How does a small helical protein hold on to a surface made of greasy side chains, exposed backbone and a few charges? That is the problem posed by this site on an RNase H family protein from Bacillaceae. Burying nonpolar groups pays, but any polar group buried with them needs a partner to replace the water it loses.

The target sequence is: MNVAIYTDGSCLNNGQPDASAGWAVVIKGDIKTTISGKLPGEKQTNNRAELFGLLKALEWVKNHPEAKAAIYSDSKIAIDGLLGDSQRKANRDIWVDIEQICPDIASQLIIVQHVDREENKEADELARKAANALLIFN

We start from this 80-residue minibinder: SALAHAQFIEQIVINSFGLLTPKDQKKFEDGVRALQDTVAQLAKMDEDGDDDPERIGELAARARALRPTLSKGIIETLNQ

The binder's first helix lays F8, I9, I12 and L19 against the target's L82, L83, C102, A106, L109 and I110, while its N15 hydrogen bonds to the target backbone. From the third helix, R64, R67 and I75 reach the target's L83, G84, D85 and I111.

All structures and binding effects here are computed from modelled interfaces, not measured. Each trial mutates the best binder so far, which we call the reference.

## Trial 1: N15D, R67L, I75T

With N15D, R67L and I75T introduced, predicted affinity falls sharply, and no reliable complex emerges. In the reference, N15 hydrogen bonds to the backbone of the target's A106, S107 and L109, R67 pairs with D85, and I75 rests on I111. Aspartate lacks the amide's donor group, leucine has no charge, and threonine offers less nonpolar surface. Any of these could be responsible.

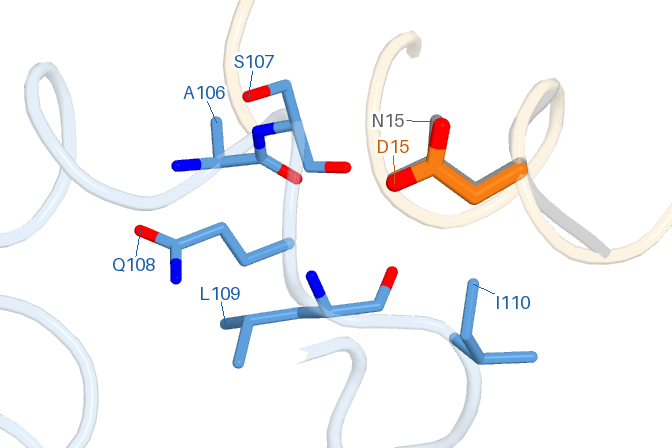
N15D, overlaid on the reference pose near target residues A106 to I110, with the old side chain gray, the new one orange and the target's residues blue. Here and below, any dashes link polar atoms that lie close in one sampled model; the description keeps to bonds found in a majority of the models.

## Trial 2: F8M, S16E, I75W

F8M, S16E and I75W: a much worse binder by prediction, again without a dependable pose. The binder's F8 normally sits among the target's L82, C102, A106 and L109, and methionine trades its rigid ring for a flexible chain. Meanwhile, glutamate brings charge near the target's I110, and tryptophan adds bulk by I111. We cannot separate these effects.

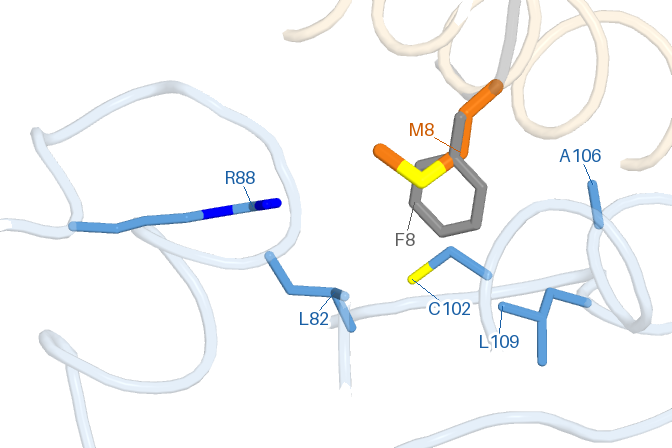
F8M, overlaid on the reference pose beside target residues L82, C102, A106 and L109.

## Trial 3: F8M, Q11L

It seems that F8M with Q11L, when placed in the reference, is highly unfavorable to predicted binding. The model cannot place this binder with any assurance. Q11 ordinarily lies against the target's A106 and S107, where leucine would remove a polar tip. F8M is common to this trial and the previous one, which casts suspicion on it, although it never appears alone.

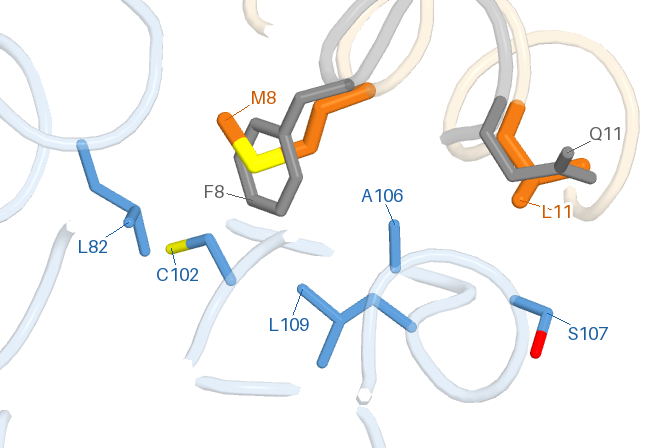
F8M and Q11L with target residues L82, C102, A106, S107 and L109.

## Trial 4: I12A, S16L, L19V

The variant with I12A, S16L and L19V is expected to bind far less strongly, and its docking is uncertain. On the first helix, I12 covers the target's L109 and L19 covers I110, and both replacements are shorter. Perhaps a leucine at 16, where serine only grazes I110, cannot make up for the lost packing.

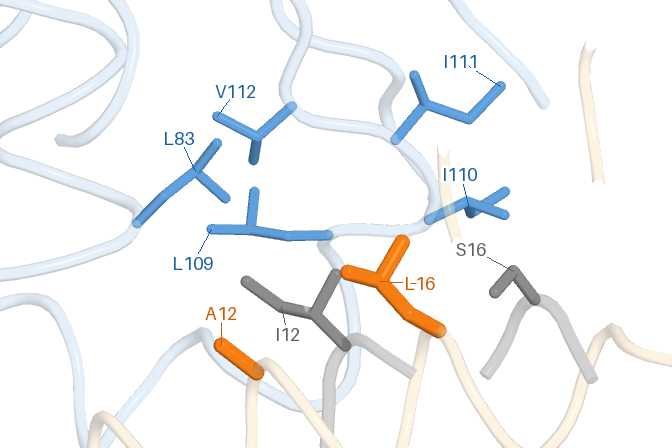
I12A and S16L with target residues L83 and L109 to V112.

## Trial 5: H5N, D30P

In the variant with H5N and D30P, predicted recognition of the target is better. The binder's H5 leaned on the target's L83 and G84, whereas the smaller asparagine only brushes L82 to G84 and R88. The binder's I12 also shifts from L109 to V112. Position 30, in the second helix, has no lasting target contact before or after. The binder may settle differently, but the contacts offer no clear explanation. Both mutations enter the reference.

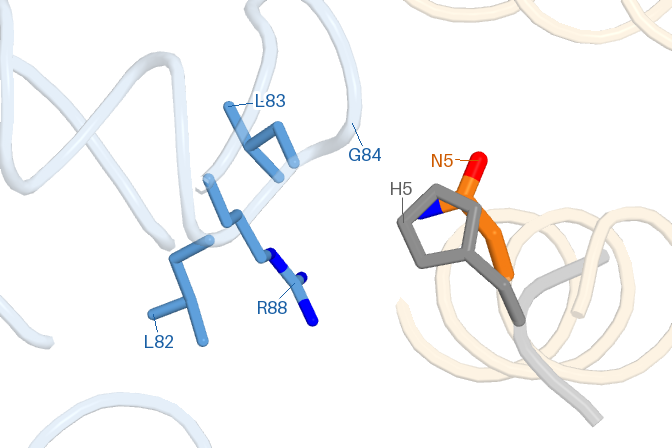
H5N with target residues L82, L83, G84 and R88.

## Trial 6: N15S, R64I, R67F

With N15S, R64I and R67F introduced, computed affinity falls. Serine keeps a hydrogen bond to the backbone of the target's S107 but loses those to A106 and L109, plausibly because a short hydroxyl cannot span what an amide can. On the third helix, I64 packs against the target's G84 and D85, and F67 stays on L83. Even a new bond from the binder's N5 to the L83 backbone does not compensate.

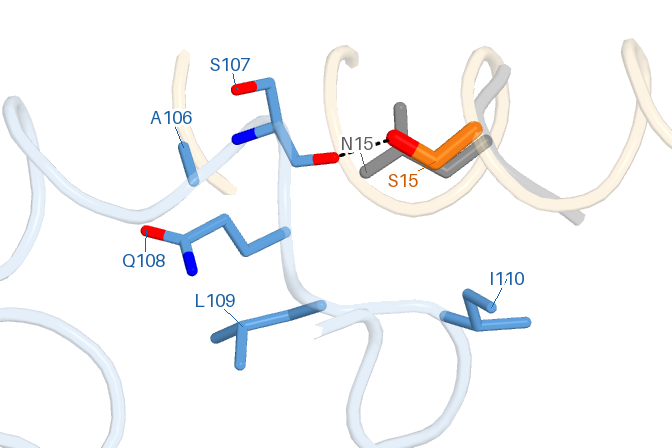
N15S with target residues A106 to I110.

## Trial 7: F8V, I12F, R64Q

F8V, I12F and R64Q: a far worse binder in the model, with no trustworthy pose. Valine is probably too short to fill the space F8 occupies between the target's L82 and A106. Moving the ring one helical turn along, to where I12 meets the target's V112, need not restore that fit. R64 only skims the target in this reference, so its replacement is a less obvious suspect.

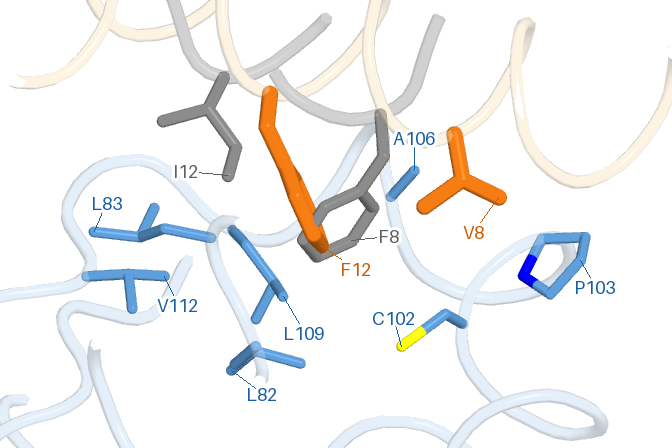
I12F and F8V with target residues L82, L83, C102, A106, L109 and V112.

## Trial 8: I14L, D51N

It seems that I14L with D51N is unfavorable to predicted binding. Neither binder position, 14 in the first helix or 51 in a loop, holds a persistent contact with the target in either form. One mutation rearranges a nonpolar side chain and the other removes a negative charge, but the contacts do not explain the decline.

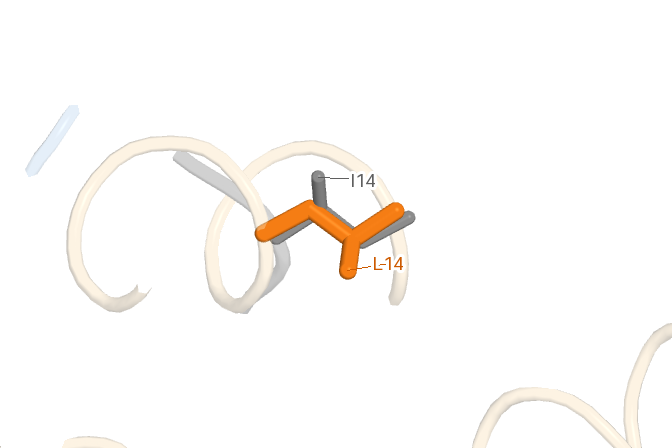
I14L, with no target residue near enough to be drawn.

## Trial 9: F8I, R64K, R67K

The variant with F8I, R64K and R67K is predicted to bind much less strongly. Where F8 engaged the target's L82, C102, A106 and L109, isoleucine scarcely reaches C102, and the binder's L19 comes off I110. K64 makes no lasting contact, while K67 keeps L83 and adds a hydrogen bond to the V112 backbone. The emptied hydrophobic patch looks like the main cost, though it is not isolated.

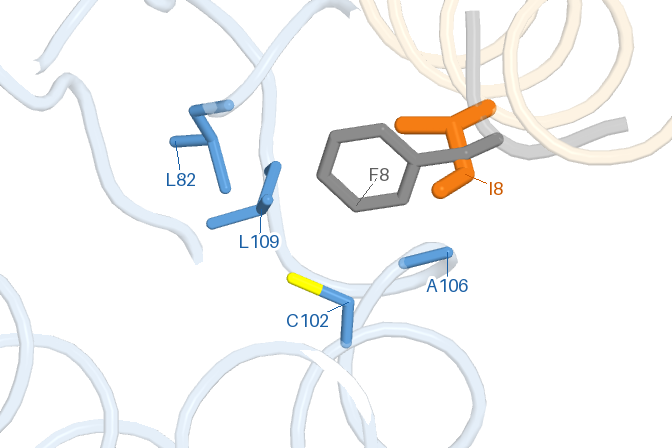
F8I with target residues L82, C102, A106 and L109.

## Trial 10: F8L, S16A, R64I

In the variant with F8L, S16A and R64I, predicted recognition is essentially intact. Leucine retains the target's L82 and A106 while giving up C102 and L109. A16 grazes I110 as serine did, I64 rests on G84, and the binder's N5 gains a hydrogen bond to R88. So a ring at position 8 is not indispensable in this combination. Leucine may fit better than isoleucine or valine because it branches farther from the backbone. We keep the reference.

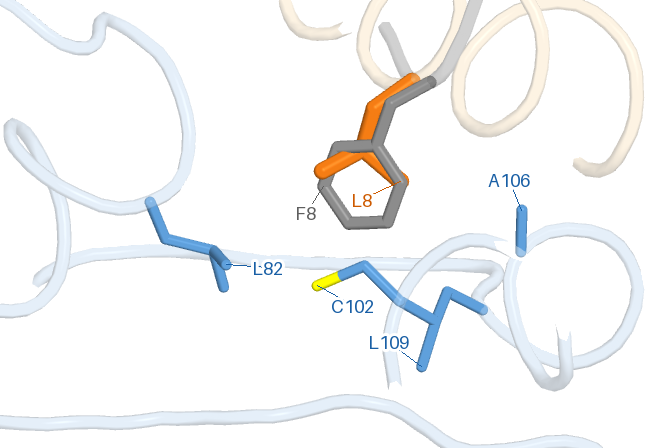
F8L with target residues L82, C102, A106 and L109.

## Trial 11: I14L, E47K, P68R

With I14L, E47K and P68R introduced, predicted affinity rises substantially. P68, in the third helix, had no stable contact, but arginine forms a salt bridge with the target's D85. The binder's R64 now pairs with D85 too and hydrogen bonds to the G84 backbone, while I12 returns from V112 to L109. Removing a proline may also regularize the helix. L14 and K47 stay off the interface, so P68R is the likeliest contributor, without being tested alone. All three mutations are carried forward.

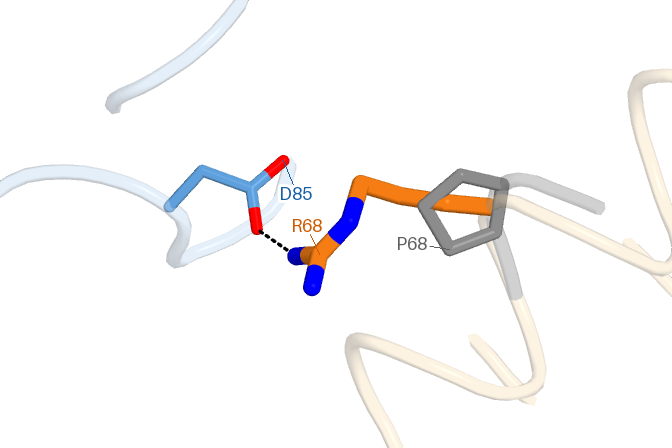
P68R with target residue D85.

## Trial 12: N5R, N15D, R68M

N5R, N15D and R68M: a much worse binder, according to the prediction. R5 lands near the target's R88 and R92, putting like charges together. D15 still lies against S107, L109 and I110, but the backbone hydrogen bonds are gone, as we would expect if they need a side-chain donor. M68 gives up the salt bridge to D85. Each mutation carries a plausible electrostatic cost.

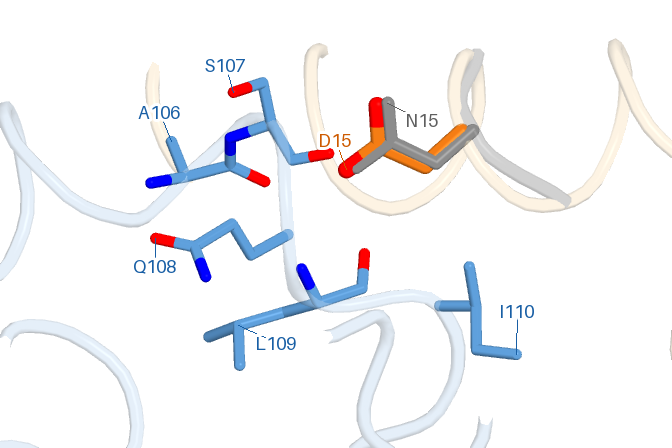
N15D with target residues A106 to I110.

## Trial 13: I12L, R64K

It seems that I12L with R64K is unfavorable to modelled binding. L12 actually touches more of the target, extending from L109 through V112. K64 preserves the packing and backbone hydrogen bond at G84 but loses arginine's packing and salt bridge with D85. Either that loss or a poorer leucine fit could matter. Notice that broader contact does not guarantee a better prediction.

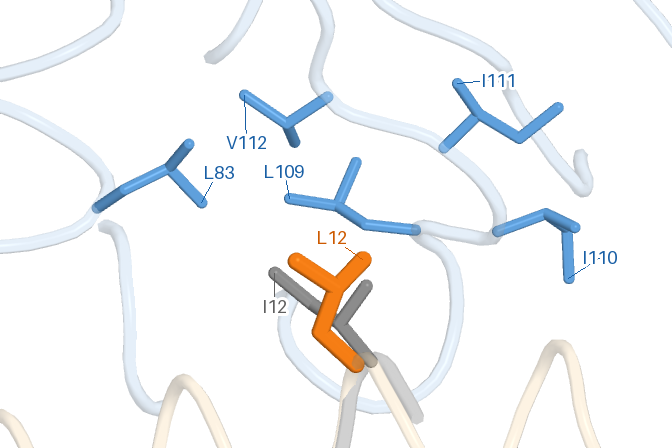
I12L with target residues L83 and L109 to V112.

## Trial 14: N5L, Q36E

The variant with N5L and Q36E is expected to bind about as strongly as the reference, which stays in place. Leucine packs against the target's G84, which asparagine only brushed, and position 36 in the second helix remains off the interface. The binder's R64 lets go of D85 while R68 packs against it. Apparently the R64 salt bridge can be spared here, which cautions us against blaming it alone in the previous trial.

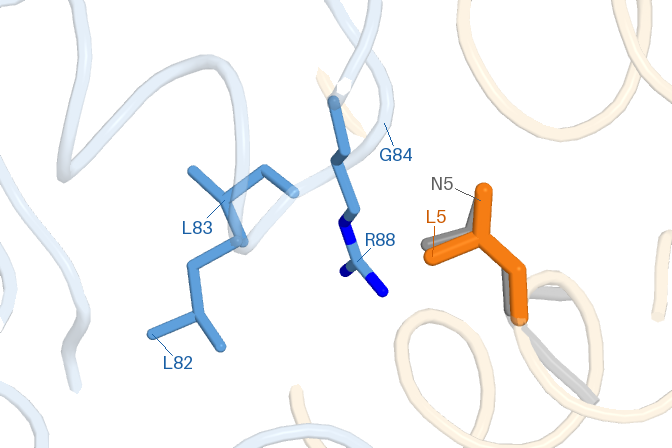
N5L with target residues L82, L83, G84 and R88.

## Trial 15: R64D, I75Q

In the variant with R64D and I75Q, predicted recognition is far poorer. D64 loses arginine's hold on the target's G84 and D85 and only grazes L83. The binder's R68 loses its salt bridge as well. Q75 stays on the target's I111 and adds a hydrogen bond to Q113, so the more natural explanation is repulsion from a carboxylate placed near D85.

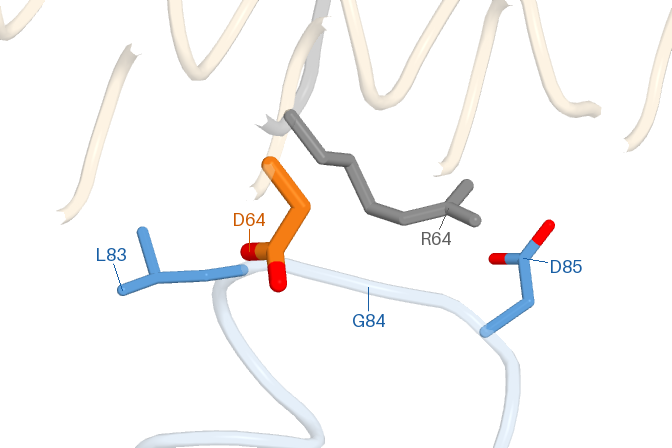
R64D with target residues L83, G84 and D85.

## Trial 16: N5H, I12F, N15I

With N5H, I12F and N15I introduced, computed affinity drops steeply, and no convincing complex forms. Histidine restores the starting residue at 5, and phenylalanine may crowd the place where I12 meets the target's L109. Isoleucine at 15 has no polar side-chain group, so it would probably leave the target backbone around A106, S107 and L109 without its partner.

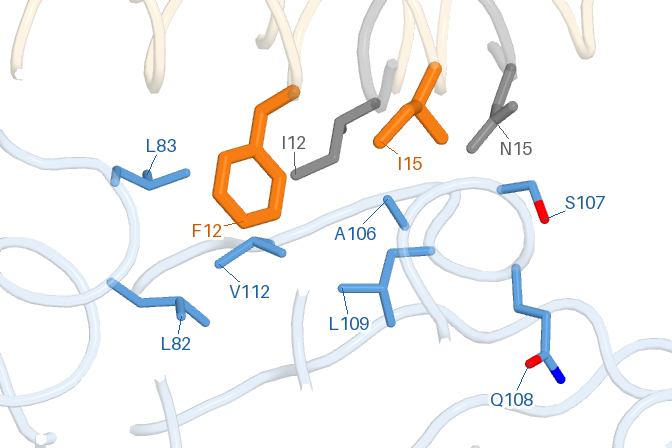
N15I and I12F with target residues L82, L83, A106 to L109 and V112.

## Trial 17: E58Q, R68K

E58Q and R68K: no appreciable change in predicted binding, so the reference stands. Position 58 on the third helix remains clear of the target. K68 only just touches the target's D85, where arginine formed a salt bridge. That particular bridge therefore seems dispensable here. A nearby positive charge may suffice, or the earlier gain may owe something to losing the proline.

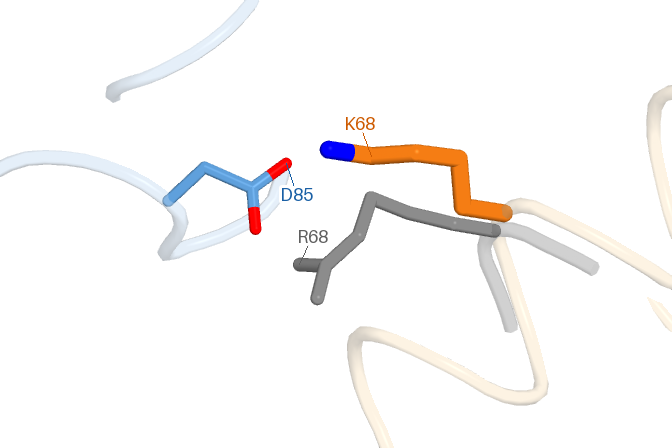
R68K with target residue D85.

## Trial 18: I12L, N15L, S16W

It seems that I12L, N15L and S16W together are strongly unfavorable to predicted binding, leaving the pose unresolved. Leucine at 15 is close to asparagine in size but cannot supply its hydrogen bonds to the target backbone. Tryptophan adds great bulk where S16 skims the target's I110, and I12L has already appeared in a weaker variant.

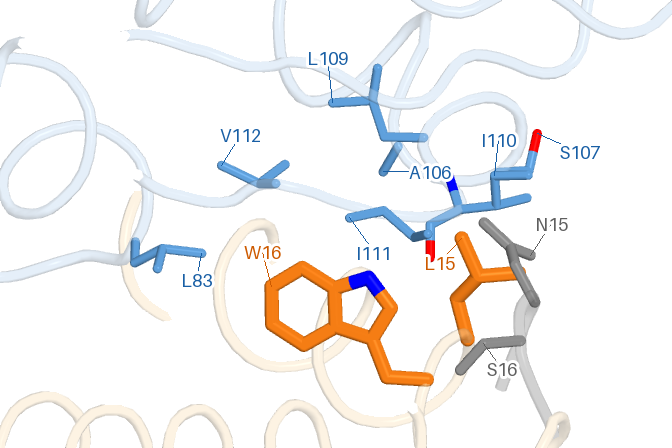
N15L and S16W with target residues L83, A106, S107 and L109 to V112.

## What the target wants

The best design overall comes from trial 11 and carries H5N, D30P, I14L, E47K and P68R. Its interface is modelled with confidence, and it is predicted to bind far better than the starting design.

Its sequence is: SALANAQFIEQIVLNSFGLLTPKDQKKFEPGVRALQDTVAQLAKMDKDGDDDPERIGELAARARALRRTLSKGIIETLNQ

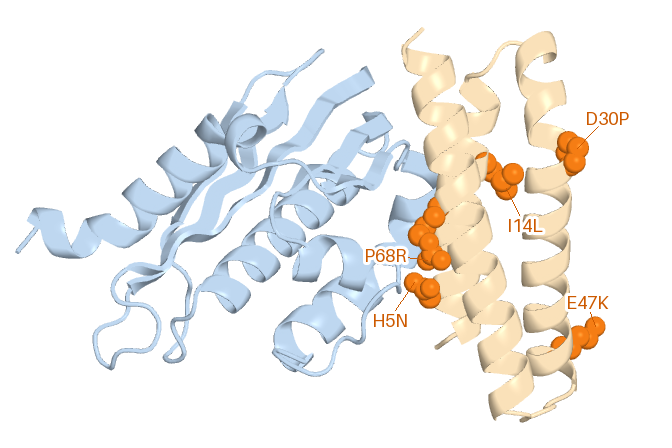
The whole final complex, with the target pale blue, the binder pale orange and the side chains that differ from the start as orange spheres.

Most of our lessons come from combined mutations, so they remain inferences. On the binder's first helix, the predictions favor a large hydrophobe at 8 facing the target's L82 and A106. Phenylalanine serves, leucine is tolerated in one combination, and variants with methionine, valine or isoleucine fare badly. They also favor asparagine at 15, whose amide suits the exposed backbone of A106, S107 and L109. Every variant replacing it is predicted to be weaker.

Around these, the favored binder keeps I9 on the target's L83, Q11 on A106 and S107, I12 on L109 and L19 on I110, with a small residue at 16. On the third helix, it keeps R67 on L83 and I75 on I111, and offers positive charge to D85, with arginine at 64 and arginine or lysine at 68.

The predictions argue against an acid near the target's D85, a positive charge at binder position 5 beside R88 and R92, and shrinking or enlarging I12. Above all, they favor a binder that covers the hydrophobic patch while giving the neighboring backbone a hydrogen-bonding partner.